Fitting a minibinder to the charged surface of a PadR regulator

How can a small protein hold on to a surface where lysine, arginine and glutamate lie among tyrosine rings and small hydroxyl groups? Polar side chains give up water when they are covered and need partners in return, while the rings call for a close nonpolar fit. That is the problem posed by this site on the regulatory protein PadR, a PadR family transcriptional regulator from the Terrabacteria group.

The target sequence is: MNTISSDVIRGYIDTIILFLLLNGPSYGYAISKEIREKSDDKYVIKETTLYSAFSRMQKNGYIQSYAGQAENGKKRTYYTITDEGRRHYRDKCEEWVLTKDVIERFITEE

The starting minibinder, 90 residues long, is: SISLEEAIERIKNAKSLDEAKSIALAFMLANKNASQEEKEKYASELADAALKTFGYRESGVPESEEGVELSYSEEIIEAAVYILGLAKTV

A model of the two together, with the target as the first chain:
């Protein structure tokens, strides 16, 4: 029953994607699959949400794309994180630590 | 004017990304007086229809195959993002 609310996750979708790009390029399907798996099925991102985030982050300079091929020869768009994207990711991580610290002072169960 | 379901079906039968974008625009303009929540729902469903329709055509992958990797060219992605943005522009 514990699927995360879309309102709660919305502020961190870009950060989650940037995390998955820290160690090298990836592509939409792989990123979508990793989000579901790493969240233990608690968050399944819609494709339109995912590609909207890619577009926003490209516009903001956090990621870049390039055309490539899958092993089966089909077209594939790859995404890479930029230096600005890495800085943004770190800033959002610090923001989350502060957010968690503040909120936990008012939550009754730990 | 046509229903959302009819607009989706027309997008699924569109011959090009430009045609899919035109169908979505026409539908959103016909529904410009809908609530913002309704417009966002409409745009999301139209964008999803375009993304999947052209993604399957480009990839050659059967639409219903589980675990199948769908990849999208930049043109298909741009079209889906354009359609999503119609909720704010119409």

Every structure and every effect on binding described here is computed, and none is measured. The binder meets the target with its third helix, its fourth helix and the loop between them. Each candidate is made from the best design so far, called the template, and is compared with it.

Where does the candidate with E69D and I77V stand relative to the starting template? About level in predicted binding. In the binder's loop, the shorter Asp69 keeps the salt bridge to target Arg76 and the contact with Tyr29, and also meets Tyr27. On the fourth helix, Val77 rests against target Tyr51 as isoleucine does. Binder Glu58 loses its salt bridge to target Lys75, but the replaced positions keep their partners, which may explain the even result. Neither replacement is carried forward.

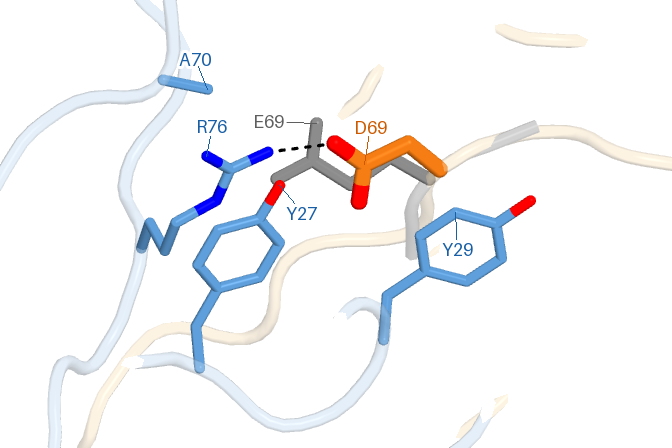
E69D is shown with the old side chain in gray, the new one in orange, and target Tyr27, Tyr29, Ala70 and Arg76 in blue. Throughout, dashed lines are the polar contacts of just the one model drawn; only those that persist from model to model count as bonds in the text.

Is S59L with G85D bad news for binding? No, very good news: predicted binding rises greatly. On the third helix, Leu59 trades serine's backbone hydrogen bond to target Lys74 for packing against that residue. On the fourth, Asp85 forms a salt bridge with target Lys59 where glycine has no lasting contact. Binder Glu69 also gains a hydrogen bond to target Tyr27, while binder Leu51 loses its packing with target Glu47 and binder Glu58 its bridge to target Lys75. The new charge pair, the nonpolar contact or both could be responsible. This candidate becomes the template.

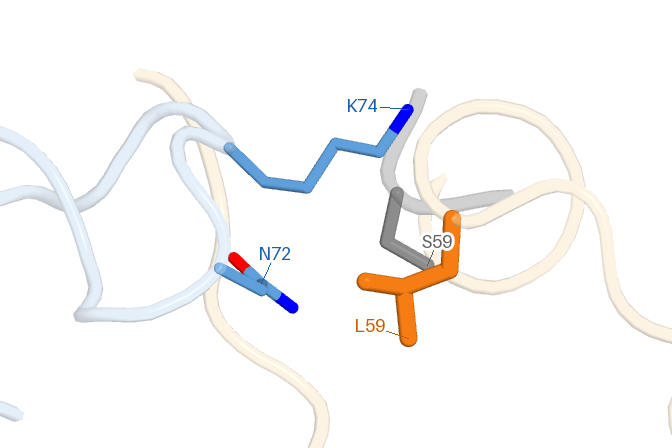
S59L is shown beside target Asn72 and Lys74.

Is E58I with Y72M a good idea or a bad one for binding? A bad one; predicted binding drops steeply. In the template, Glu58 on the third helix lies against target Lys75 and makes a backbone hydrogen bond to Lys74. The loop's Tyr72 hydrogen-bonds to target Glu47, nestles against Glu47 and Tyr51, and pairs its backbone with that of target Thr77. Methionine has neither ring nor hydroxyl, a plausible cost, but the candidate cannot be placed reliably and either replacement may matter. The template stays.

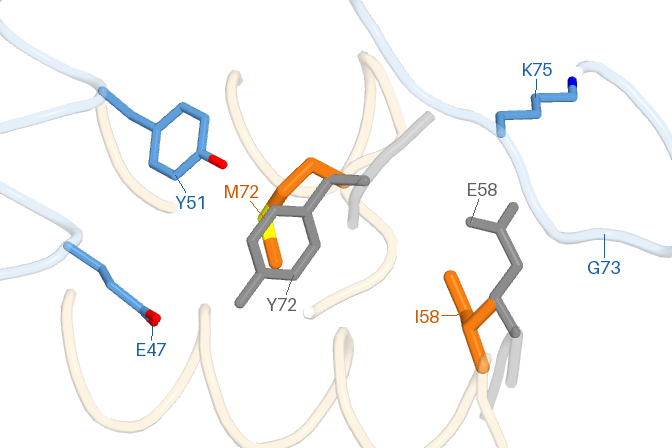
Y72M and E58I are shown with target Glu47, Tyr51, Gly73 and Lys75.

Are K52H and E58R harmful or helpful to the complex? Very harmful, by prediction. Lys52 on the binder's third helix forms a salt bridge with target Glu47, which a shorter, mostly neutral histidine is unlikely to preserve. Arg58 would bring positive charge toward target Lys74 and Lys75. Both explanations are inferences, since no dependable bound arrangement emerges, and the pair is dropped.

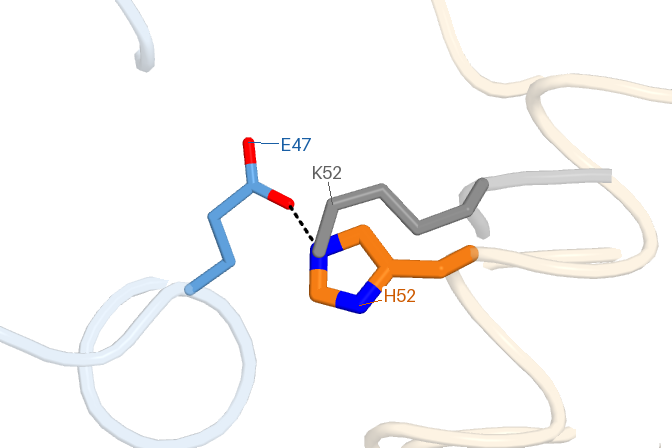
K52H is shown with target Glu47.

Where does I77V alone stand against the template? Far behind in predicted binding. Binder Ile77 touches both Tyr51 and Thr77 of the target, whereas valine, one carbon smaller, reaches only Tyr51. The binder shifts, and its Leu51 settles against target Glu47 and Thr48. Binder Ser44 loses its hydrogen bond to target Thr48, Lys52 its bridge to target Glu47, and Tyr72 its backbone pairing with target Thr77. The same replacement is tolerated alongside E69D in the starting design, so its cost appears to depend on the surrounding sequence. Isoleucine stays.

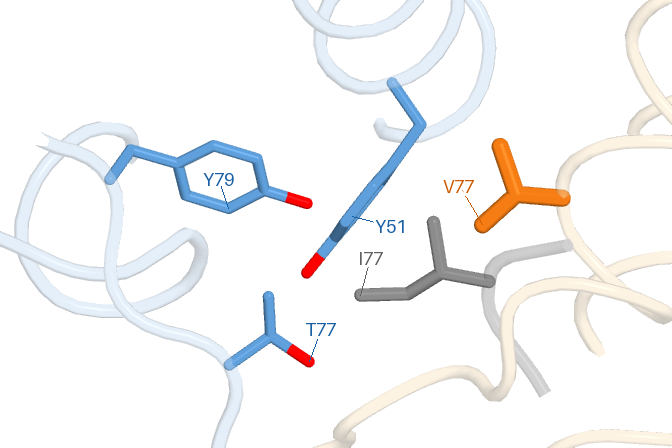
I77V is shown among target Tyr51, Thr77 and Tyr79.

Is E69P bad news for binding? Yes, predicted binding suffers badly. The template's Glu69 hydrogen-bonds to target Tyr27, leans on Tyr29 and pairs with Arg76. Proline offers no carboxylate and restricts the backbone, so it probably removes the polar links and may distort the loop. The model finds no convincing placement, and Glu69 is retained.

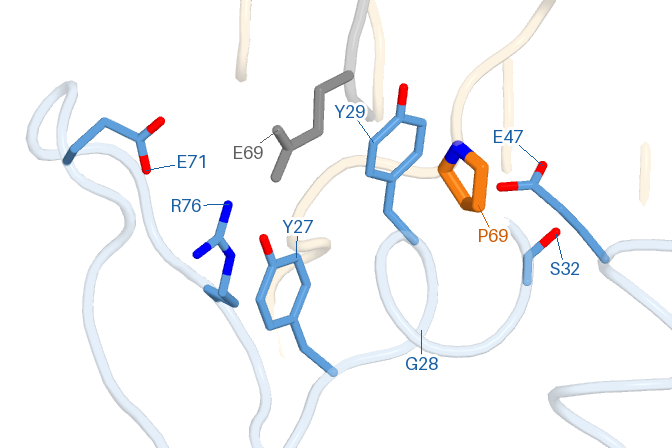
E69P, laid onto the template's pose, is shown with target residues including Tyr27, Tyr29 and Arg76.

Is combining S44L with E74Y a good or a bad idea? Bad; computed binding falls sharply. Leucine cannot supply the side-chain hydrogen bond from Ser44, on the third helix, to target Thr48. Binder Glu74, on the fourth helix, sits against target Ala67 and Thr77 and makes a backbone hydrogen bond to the latter, and a tyrosine ring may fit poorly there. With no trustworthy structure and both changes made together, the cause stays open. Neither is kept.

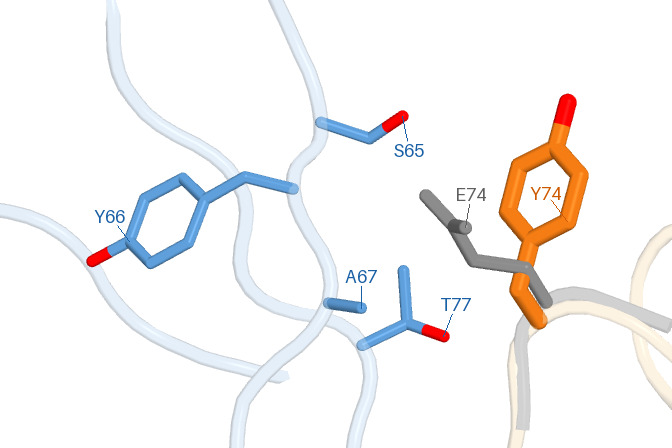
E74Y is shown with target Ser65, Tyr66, Ala67 and Thr77.

Does V81T harm or help the complex? It is predicted to do great harm. Val81 on the binder's fourth helix rests against target Ser55. Threonine has nearly the same shape but swaps a methyl for a hydroxyl, which may be costly to cover without a well-placed partner. The candidate's position on the target is too uncertain to confirm this, and valine remains.

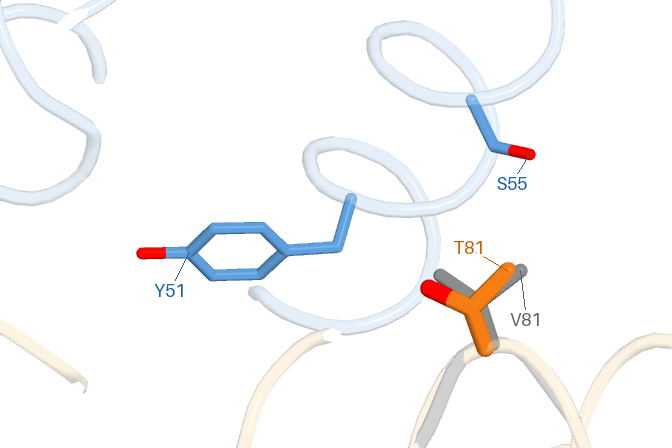
V81T, laid onto the template's pose, is shown with target Tyr51 and Ser55.

Where does a candidate carrying E69L and D85E rank for binding? Far behind the template, as modelled. Leucine at binder position 69 can offer neither the salt bridge to target Arg76 nor the hydrogen bond to Tyr27. Binder Glu85 keeps the charge that pairs Asp85 with target Lys59, but holds it farther out. The lost carboxylate is an appealing explanation, though there is no reliable complex to inspect and the longer side chain may contribute. The template is unchanged.

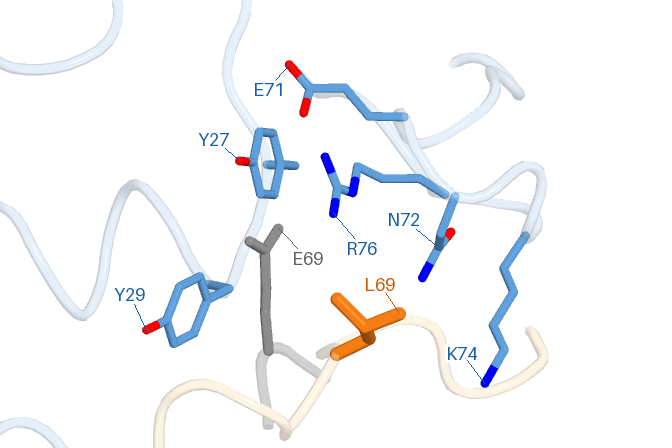
E69L is shown with target residues including Tyr27, Tyr29, Lys74 and Arg76.

Do D48T and E74D spell bad news for binding? Yes, expected binding is much weaker. Asp48 on the third helix lies near the like charge of target Glu47, and threonine removes that pairing but only grazes target Thr48. Binder Asp74 merely brushes target Ser65 and Thr77, without glutamate's packing or backbone hydrogen bond. Nearby, binder Tyr72 loses its backbone pairing with target Thr77, and binder Ser73 and Ile77 come away from target Lys75 and Thr77, respectively. This loosening seems to outweigh any relief of repulsion, as well as a new contact between binder Leu51 and target Glu47. Both replacements are set aside.

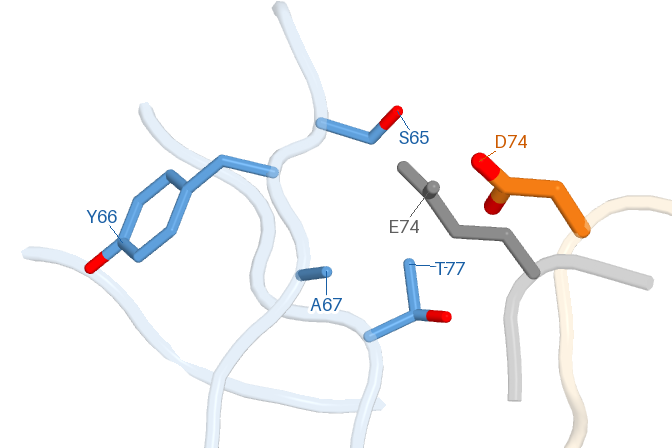
E74D is shown with target Ser65, Tyr66, Ala67 and Thr77.

Is E74K a good idea or a bad one? A good one; predicted affinity rises. Binder Lys74 keeps the backbone hydrogen bond and the packing with target Thr77, though it no longer lies against Ala67. No new contact accounts for the gain, but the position evidently does not require a negative charge. E74K joins the template.

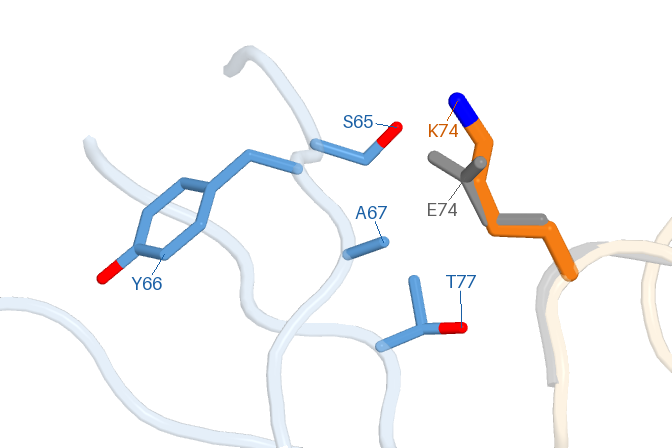
E74K is shown with target Ser65, Tyr66, Ala67 and Thr77.

Are E58W and S71W harmful or helpful to the complex? Severely harmful, in the prediction. In this template, binder Glu58 only skims target Lys74, while the loop's Ser71 hydrogen-bonds to the backbone of target Lys75. Tryptophan removes the serine hydroxyl, and the large rings may crowd this stretch of the target. No credible binding mode is found to show which matters, and neither replacement is kept.

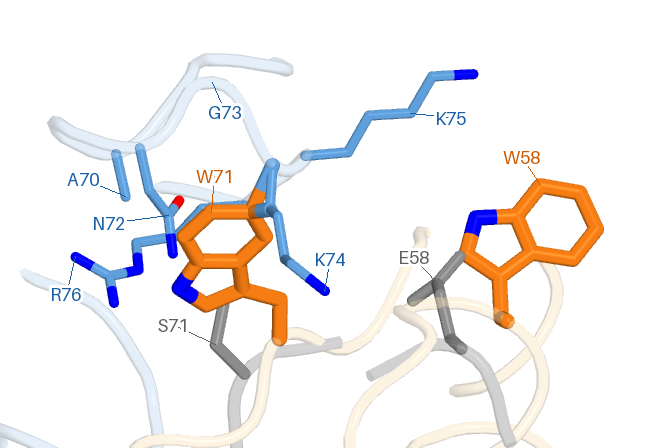
S71W and E58W are shown with target residues including Asn72, Lys74, Lys75 and Arg76.

Where does K52S stand relative to the template? Behind it in predicted binding. Binder Lys52 reaches target Glu47 with a salt bridge, whereas the short, neutral serine makes no persistent contact. Binder Ser44 picks up a hydrogen bond to target Lys46, apparently too little to make up for the missing charge pair. Lysine stays.

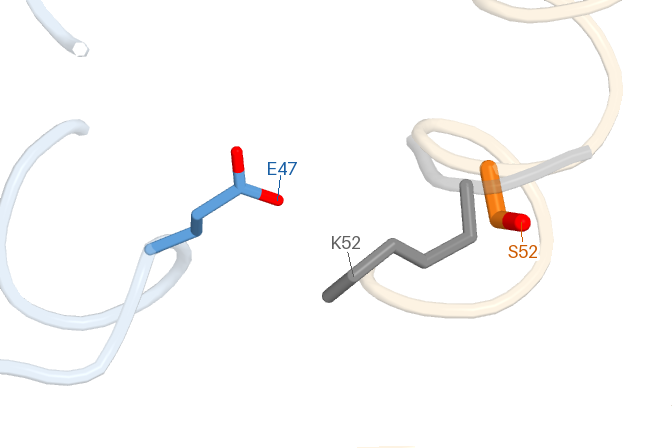
K52S is shown with target Glu47.

Is L51K bad news for binding? Yes, modelled binding suffers greatly. Leu51 on the third helix has only glancing contact with target Glu47, Thr48 and Tyr51, so lost contacts hardly explain the size of the effect, and the candidate has no well-defined placement. Perhaps a charge is poorly tolerated in this sheltered spot, or leucine supports the binder's own fold. Leucine is retained.

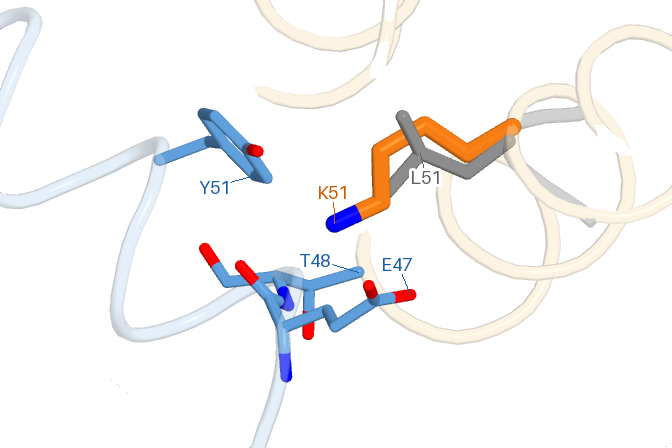
L51K, laid onto the template's pose, is shown with target Glu47, Thr48 and Tyr51.

Is Y72Q a good or a bad idea for binding? Bad; predicted binding drops a long way. In the loop, Gln72 still touches target Tyr51 and keeps the backbone bonds to Thr77, even adding one to target Lys75. However, tyrosine's hydrogen bond and packing with target Glu47 disappear, along with binder Lys52's bridge to that residue and binder Lys74's packing against target Thr77. New contacts from binder Leu51 to target Tyr51 and from binder Glu69 to target Lys74 do not compensate, which suggests that engaging Glu47 matters more. Tyrosine stays.

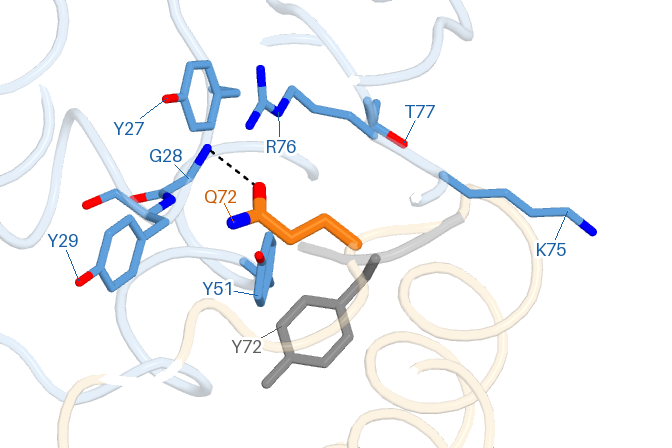
Y72Q is shown with target residues including Tyr29, Tyr51, Lys75 and Thr77.

Are S44D and K74T harmful or helpful to the complex? Helpful, by prediction. On the third helix, Asp44 keeps serine's hydrogen bond to target Thr48, presses against that residue and adds a salt bridge to target Lys46. On the fourth, Thr74 preserves lysine's contacts with target Thr77 and also meets Ala67. Binder Leu84 loses contact with target Ser52. The added charge pair and the compact threonine's fit are both plausible contributors, and their shares cannot be separated. Both are carried forward.

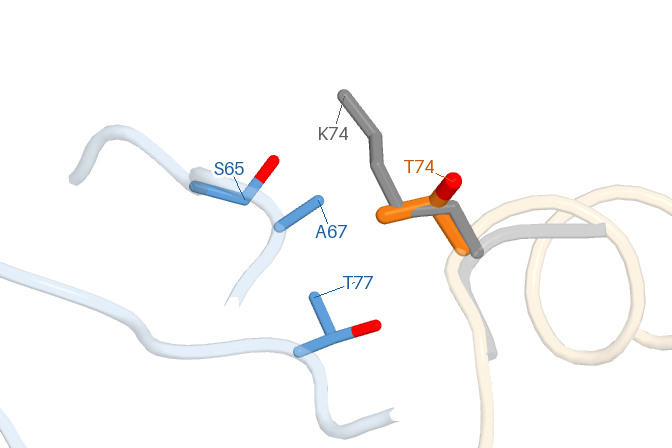
K74T is shown with target Ser65, Ala67 and Thr77.

This candidate is the best of the series. It differs from the start by S44D, S59L, E74T and G85D, and is predicted to bind far better, with a confidently modelled interface.

Its sequence is: SISLEEAIERIKNAKSLDEAKSIALAFMLANKNASQEEKEKYADELADAALKTFGYRELGVPESEEGVELSYSTEIIEAAVYILDLAKTV

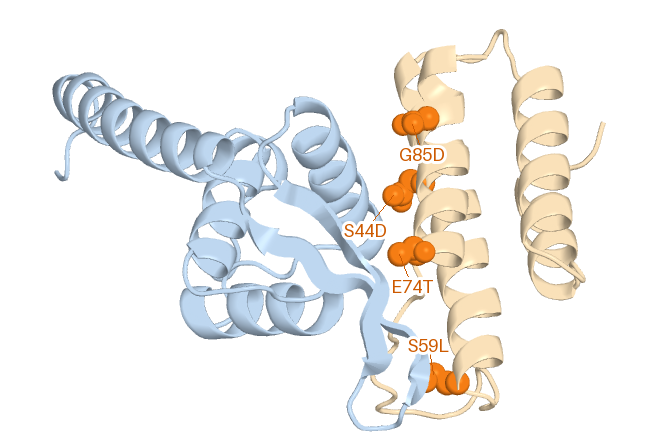
The whole complex is shown with the target in pale blue, the binder in pale orange, and the side chains from S44D, S59L, E74T and G85D as orange spheres.

What, then, does this target want from a binder? The predictions favor a loop with tyrosine at position 72, to engage target Glu47 and Tyr51 while its backbone pairs with Thr77, and a carboxylate at 69, facing target Arg76. On the helices they favor charges matched to their neighbors: binder Lys52 for target Glu47, and binder Asp44 and Asp85 for target Lys46 and Lys59. They also favor nonpolar side chains at binder Leu51, Ile77 and Val81, around target Tyr51 and Ser55, and at binder Leu59, against target Lys74. The support for Asp44, Asp85 and Leu59 comes only from paired replacements. Binder position 74 accepts glutamate, lysine or threonine, each of which can keep the backbone hydrogen bond to target Thr77.

The predictions disfavor removing the partners of target Glu47 and Arg76, putting lysine at binder position 51 or threonine at 81, and shortening Ile77 once it spans target Tyr51 and Thr77. On the weaker evidence of paired changes, they also favor leaving binder Glu58 and Ser71 as they are and keeping large rings away from positions 58, 71 and 74.